Target, an ABM domain-containing protein from Actinomycetes: MDNHYVVIIPIEIDDESEDAYLAMWQDGAELMAAQPGFVRASMFRTVVPGSRFTLVTVAEWETAGHWAEAMNVCPMLAQRTAVVHASGYEAIRTVLPRSEKGGTRTAG

Starting binder, a nanobody (VHH): EVQLVESGGGVVQPGGSLRLSCAASGFTFIFYLMEWVRQAPGKGPEWVSSISQLGGATLYADSVKGRFTISRDNSKNTLYLQMNSLRPEDTALYYCARGVWNPRSPGRVTSDYSSQGTLVTVSS

The two are predicted to dock like this:
């Protein structure tokens, strides 16, 4: 199991600004996808009414160093219309379904 | 070295149009959000418009919405501002700027380089 560097970006944004922000996000994400060490990025919208963070980005990178270099080369932005709360994470606990949990110990 | 060179300014009558250009060199243009900023005589800088790297998002100050159109041609490393229905209040030095991440304001666009500008005068 790869322990990727995960960037999680909760976003506070007004409804009327969301479409412009998503279009800006898409341009930046496509350029980031061409950078070394990029794994994937997803934009999530809350389905829970009244949530503080109506959007959340989850981006996976092979390492923190890859992400740092990508941000130096291709700054993803931001925002005249949103407040973002980015940070980086690594997994420290993982629980799998019972069938996978009882299966192979490692793939190597 | 990073260079941004504007052109297209001049004197026009109210209601007229101008198209500004900003030629970029010395950096990988497509990787940067680009902006137009203006400064009127005796006033501070005023943000006018921004465009994302691939043109997917465009943003405008309320004072110019519906009259100005920002665009970019990444194959020519050039940023544009089409200004229509010009008003005397649009008189200013217009300059382009390269957007970058601001470590003092995470999650906000800031400009780390700008040019000398091109003068737009709207008068009878």
């Amino acid at each position: 199991m790869d322990n990727h560097y995960v960037v999680i970006i909760p976003i506070e944004i007004d409804d009327e600004s969301e479409d412009a922000y998503l279009a800006m996000w898409q341009d930046g994400a496509e350029l980031m996808a061409a950078q070394p060490g990029f794994v994937r990025a997803s934009m999530f919208r809350t389905v829970v009414p009244g949530s503080r963070f109506t959007l959340v980005t989850v981006a996976e990178w092979e390492t923190a160093g890859h992400w740092a270099e990508a941000m130096n080369v291709c700054p993803m932005l931001a925002q005249r219309t949103a407040v973002v709360h980015a940070s980086g994470y690594e997994a420290i606990r993982t629980v799998l379904p019972r069938s996978e949990k009882g299966g192979t110990r490692t793939a190597g | 070295e990073v260079q941004l060179v504007e052109s297209g300014g001049g004197v026009v009558q109210p209601g007229g149009s101008l198209r500004l250009s900003c030629a970029a060199s010395g950096f990988t243009f497509i990787f940067y959000l680009m902006e137009w900023v203006r400064q009127a005589p005796g006033k501070g800088p005023e943000w006018v418009s921004s465009i994302s790297q691939l043109g997917g998002a465009t943003l405008y100050a309320d004072s110019v919405k519906g009259r100005f159109t920002i665009s970019r041609d990444n194959s020519k490393n050039t940023l544009y501002l089409q200004m229509n229905s010009l008003r005397p209040e649009d008189t200013a030095l217009y300059y382009c700027a390269r957007g970058v991440w601001n470590p003092r304001s995470p999650g906000r666009v800031t400009s780390d380089y700008s040019s000398q500008g091109t003068l737009v005068t709207v008068s009878s």

The site was a patch of target helices and loops. Binder residues 52 to 59 lay along the helix bearing Ala23, Met24, Asp27 and Leu31. Binder Phe31, Trp101 and Val109 met the target stretch from Met71 to Leu77, while binder Glu35 and Trp47 held target Arg80. Numbering is sequential along each chain and follows no antibody scheme. All structures and outcomes here are computed predictions, with no experimental test behind them.

The starting binder served as the parent sequence for A57T, a change to an alanine resting against target Ala23 and Met24. The candidate ranked lower. No reliable pose emerged, but threonine's branched side chain may have crowded the helix.

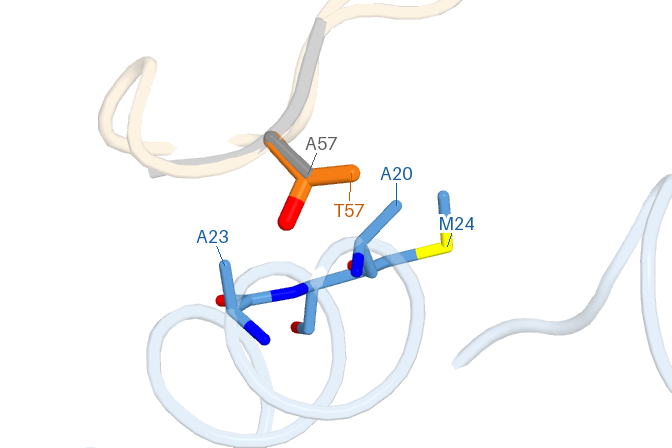
A57T laid onto the parent's pose, with the old side chain gray, the new one orange, and target Ala20, Ala23 and Met24 blue. Here and below, any dashes link polar atoms that lie close in one sampled model; only those that persist from model to model count as bonds in the text.

G55Y replaced a glycine whose backbone hydrogen-bonded to target Asp27. It scored below the parent sequence and could not be placed with confidence. The turn may depend on backbone angles that glycine adopts more easily.

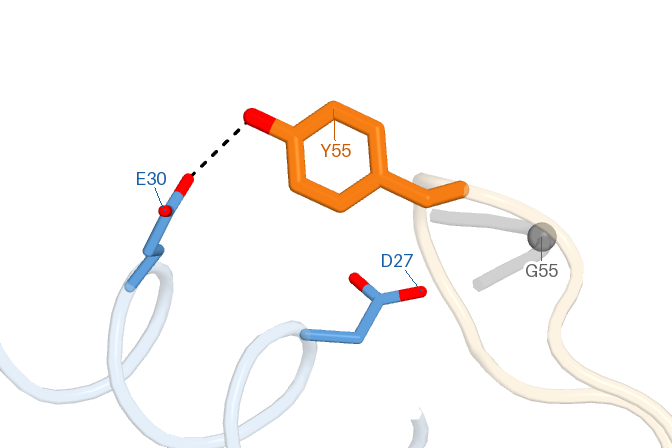
G55Y with target Asp27 and Glu30.

A57W put a large ring in place of the alanine beside target Ala23 and Met24. The change was predicted to be severely damaging. Its pose was uncertain, but a penalty exceeding threonine's suggested there was little room here.

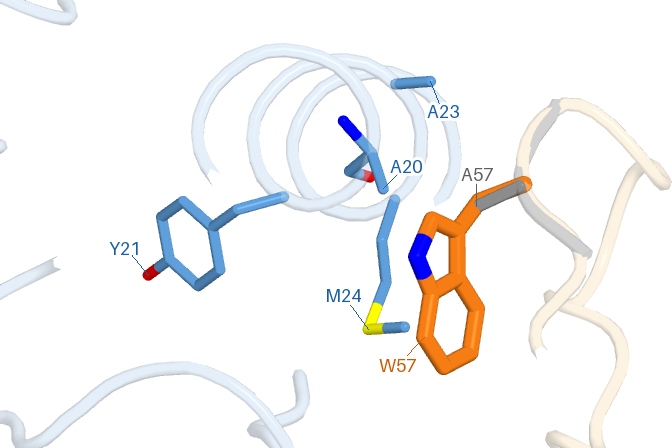
A57W overlaid on the parent's pose, with target Ala20, Tyr21, Ala23 and Met24.

L54R altered a leucine that touched target Asp27 and hydrogen-bonded to it through the backbone. The ranking hardly moved. Arginine kept those contacts, reached target Leu31 and formed a salt bridge with Glu30, perhaps too exposed to water to add much.

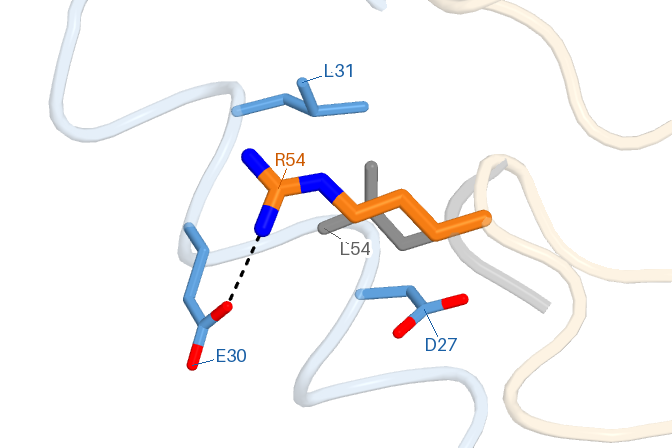
L54R with target Asp27, Glu30 and Leu31.

F31W enlarged the ring lying against target Val73. It was predicted to be tolerated, without gain. Tryptophan met the same valine, and a new contact between binder Val109 and target Arg80 brought no evident benefit.

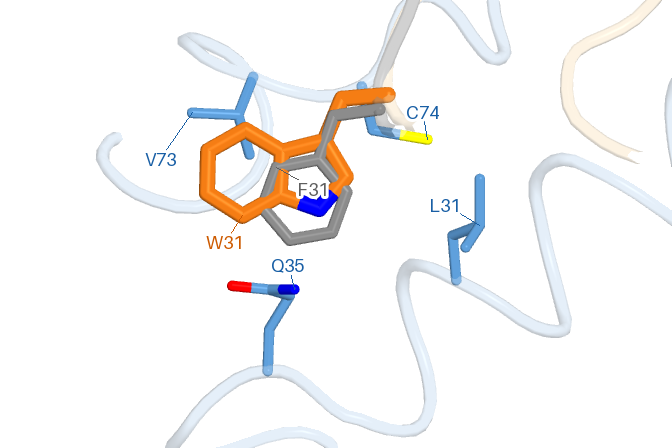
F31W with target Leu31, Gln35, Val73 and Cys74.

Q53S shortened the glutamine that leaned on target Leu31. This candidate ranked far lower and had no dependable pose. Serine probably lacked the reach to preserve that packing.

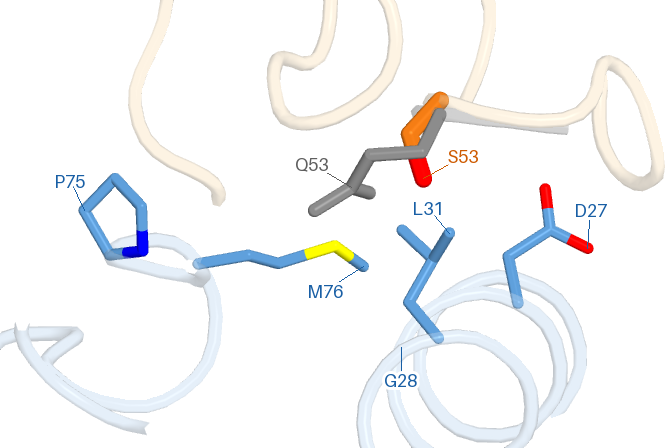
Q53S with target Asp27, Gly28, Leu31, Pro75 and Met76.

G99Q added a side chain where the binder had no stable target contact. The modelled interaction got stronger, and this candidate became the parent sequence. Glutamine only grazed target Pro75, Ala78 and Arg80, while binder Trp101 lost contact with target Met76, so the contacts did not readily explain the gain.

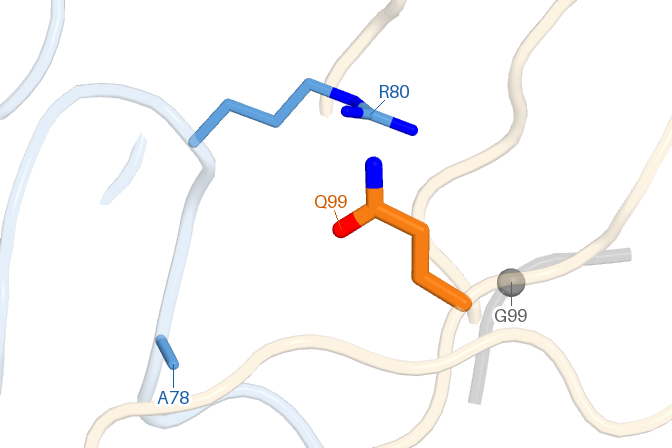
G99Q with target Ala78 and Arg80.

Q53G removed the side chain resting on target Leu31. It scored far below the parent sequence, with no trustworthy placement. As with serine, lost packing was a plausible cause, possibly compounded by a looser loop.

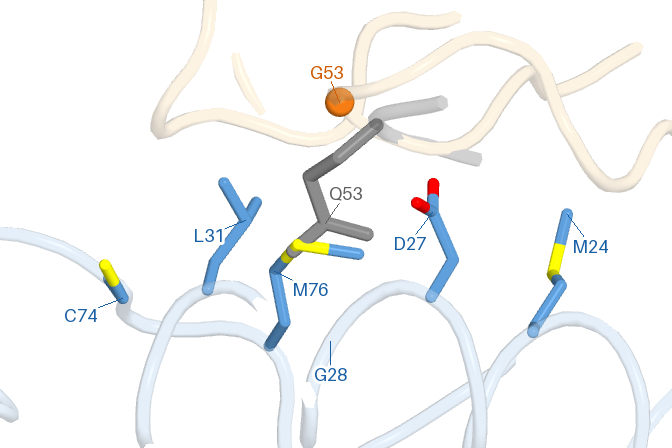
Q53G amid target residues including Asp27, Gly28 and Leu31.

A57G took away the methyl group facing target Ala23 and Met24. The candidate ranked higher, and the change was carried forward with G99Q. Glycine only brushed those residues and target Asp27. Since both larger replacements had hurt, the loop probably fitted the helix best with no side chain here.

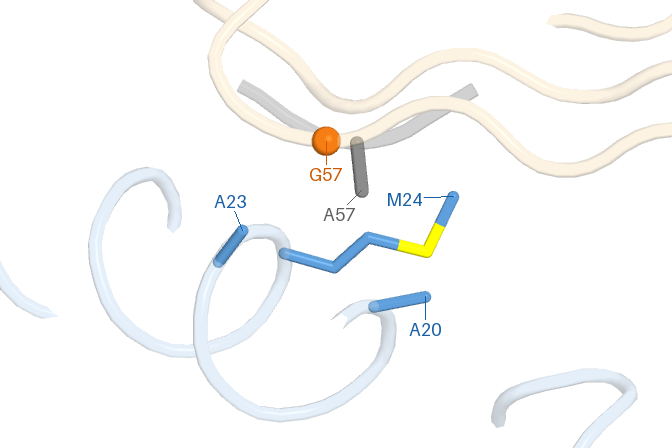
A57G with target Ala20, Ala23 and Met24.

S52Q lengthened a serine that sat against target Met24 and Asp27 and hydrogen-bonded to the latter. The modelled interaction became much weaker. No clear pose was found; glutamine was probably too long for that close fit.

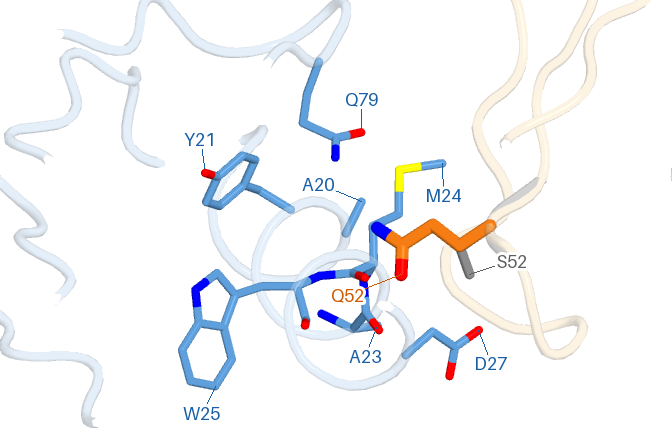
S52Q superimposed on the parent's pose, near target Met24, Asp27 and Gln79.

Q53R introduced a positive charge at the glutamine touching target Leu31. It ranked far lower. The binder adopted a different pose, with arginine contacting and hydrogen-bonding to target Asn72. With shorter residues also disfavored, glutamine's length and neutrality seemed to suit the original arrangement.

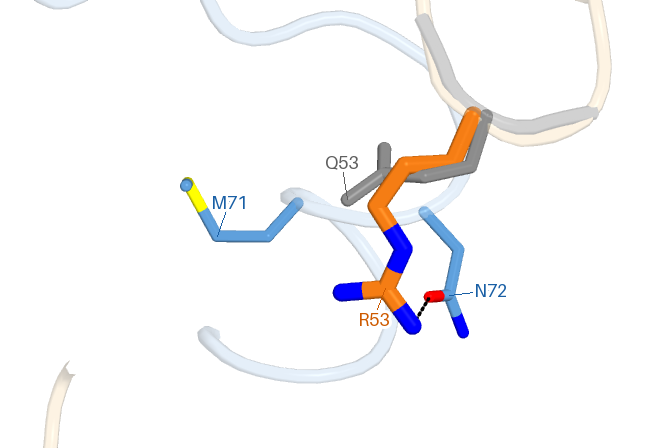
Q53R with target Met71 and Asn72, the old binder laid onto the new pose.

L33N exchanged a leucine, by then only skimming target Met24 and Gln79, for a polar residue. The candidate scored level with the parent sequence. Asparagine settled against target Met76, apparently trading one modest contribution for another.

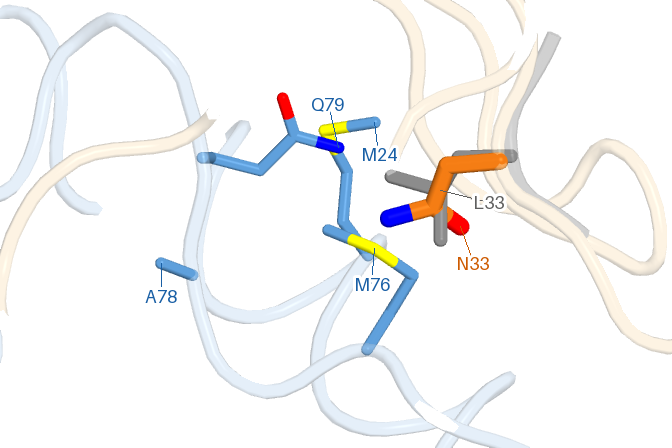
L33N with target Met24, Met76, Ala78 and Gln79.

G56S modified another glycine that hydrogen-bonded through its backbone to target Asp27. The predicted effect was neutral. Serine retained that bond, added its own to Asp27 and touched target Ala23, gains possibly offset by a less comfortable turn.

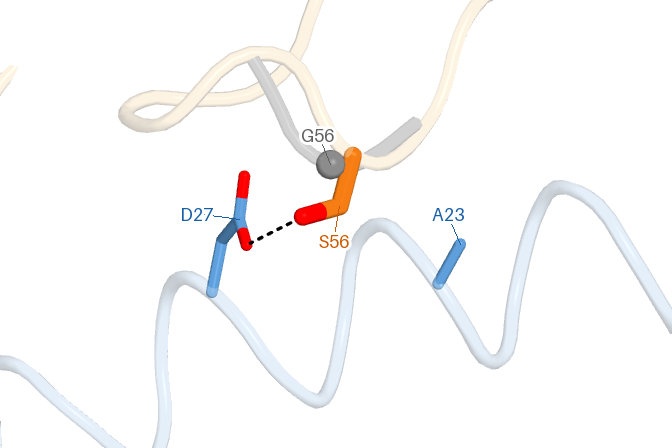
G56S with target Ala23 and Asp27.

Y32F removed the hydroxyl from a tyrosine lying against target Pro75. The modelled interaction was essentially unchanged. Phenylalanine preserved the contact, suggesting that the ring did the work.

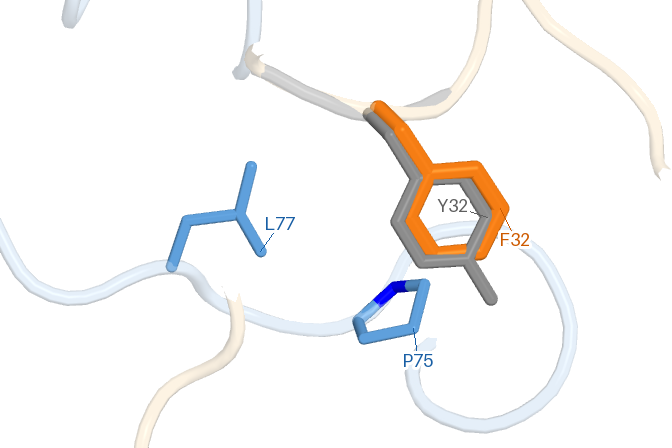
Y32F with target Pro75 and Leu77.

L54K placed lysine at the leucine that contacted target Asp27 and bonded to it through the backbone. It ranked alongside the parent sequence. Like arginine, lysine kept these contacts and added target Leu31 and a salt bridge to Glu30, again implying that this charge pair was worth little.

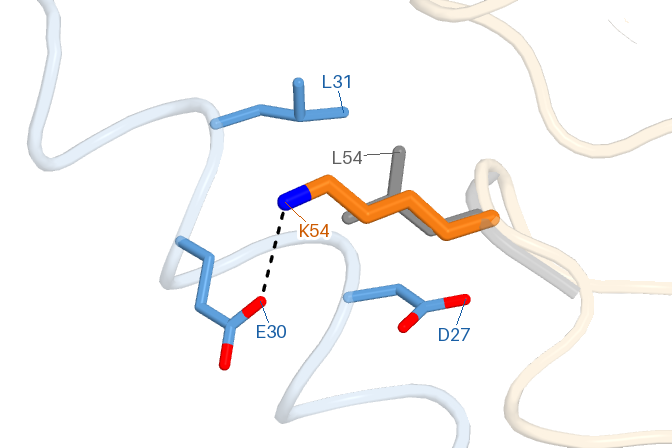
L54K with target Asp27, Glu30 and Leu31.

S52D substituted an acid for the serine next to target Met24 and hydrogen-bonded to Asp27. The change was predicted to be highly damaging. The pose was unresolved, but extra bulk and repulsion from target Asp27 were likely causes.

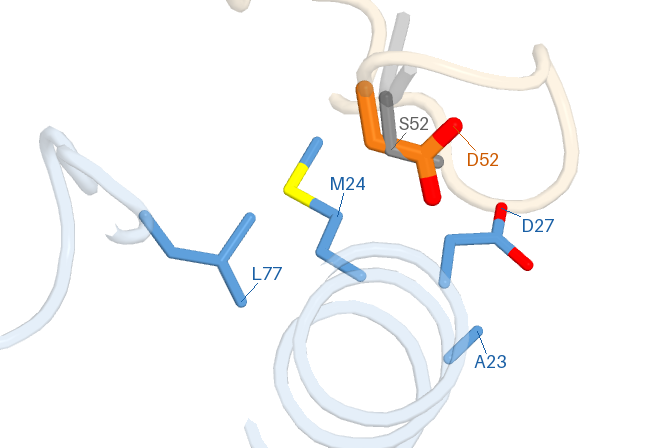
S52D with target Ala23, Met24, Asp27 and Leu77.

G107N replaced a glycine in faint contact with target Ala78, Ala82, Val83 and Val84. It scored above the parent sequence and was retained. Asparagine lay along target Val84, His85 and Ala86, hydrogen-bonding to the Ala86 backbone, while binder Trp101 gained contact with target Trp67. The amide probably anchored a loosely engaged part of the binder loop.

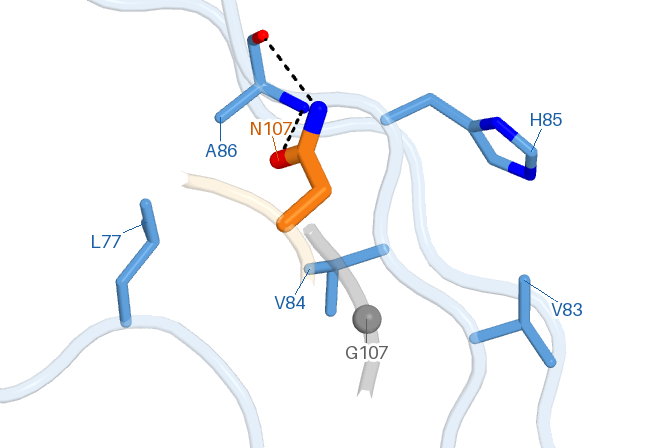
G107N with target Leu77, Val83, Val84, His85 and Ala86.

S52W brought a bulky ring to the serine that touched target Met24 and hydrogen-bonded to Asp27. The candidate scored far below its parent. Tryptophan contacted target Met24 and Gln79 but lost Asp27, supporting a need for a small hydrogen-bonding residue.

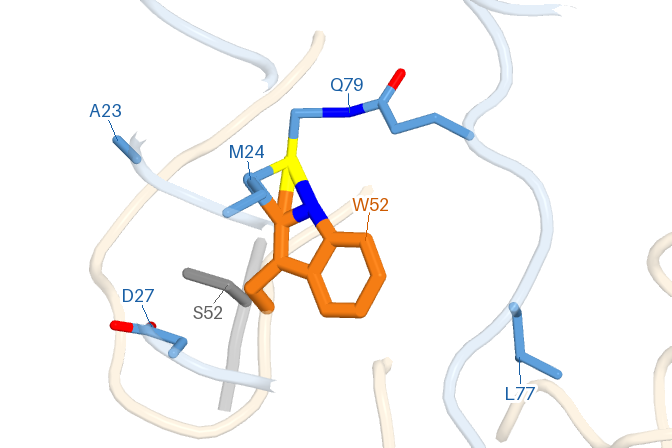
S52W with target Ala23, Met24, Asp27, Leu77 and Gln79.

L59D put a charge where leucine nestled against target Ala20, Met24 and Thr81. The modelled interaction got weaker. Aspartate kept only Ala20, and a new hydrogen bond from binder Ser111 to target Arg80 apparently could not repay the lost hydrophobic packing.

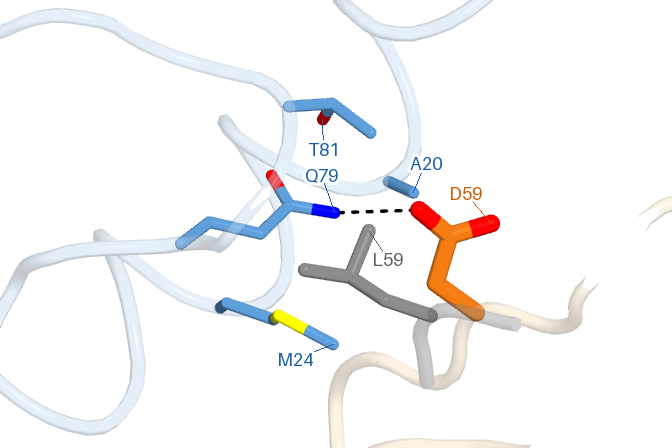
L59D with target Ala20, Met24, Gln79 and Thr81.

The best design overall, A57G+G99Q+G107N, ranked far above the start and had a confidently predicted interface: EVQLVESGGGVVQPGGSLRLSCAASGFTFIFYLMEWVRQAPGKGPEWVSSISQLGGGTLYADSVKGRFTISRDNSKNTLYLQMNSLRPEDTALYYCARQVWNPRSPNRVTSDYSSQGTLVTVSS

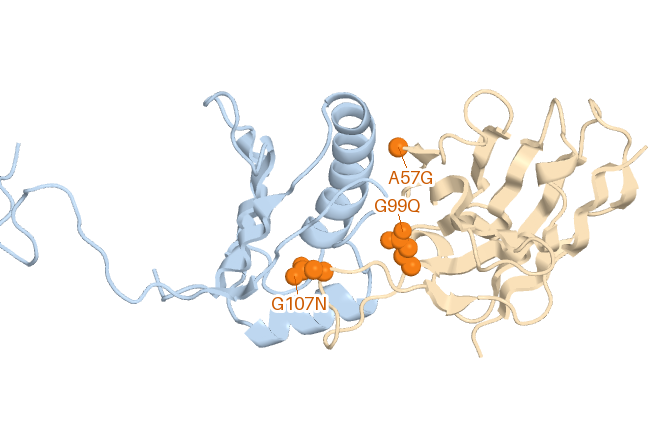
The final complex, target pale blue and binder pale orange, with side chains that differ from the start as orange spheres.

Along the target's Met24 and Asp27 helix, the predictions favored a compact binder loop: a small hydrogen-bonding serine at 52, glutamine at 53 against target Leu31, glycines at 55 and 57, and backbone bonds from positions 54 to 56 to target Asp27. Hydrophobic binder Leu33 and Leu59 covered target Met24.

Across the rest of the site, the favored design used aromatic residues at binder 31, 32 and 101 against target residues including Trp67, Met71, Val73 and Pro75. Binder Glu35, Trp47 and Val109 surrounded target Arg80, though these three and Trp101 were never varied. Neutral amides were predicted to be advantageous at binder 99 and 107, which in the final model hydrogen-bonded to target Gln79 and the Ala86 backbone, respectively.

Extra contacts from a positive charge at binder 54 or serine at 56 brought no predicted gain. The predictions argued against enlarging binder 52, 55 or 57, shortening Gln53 or making it positive, and putting an acid at 52 or 59.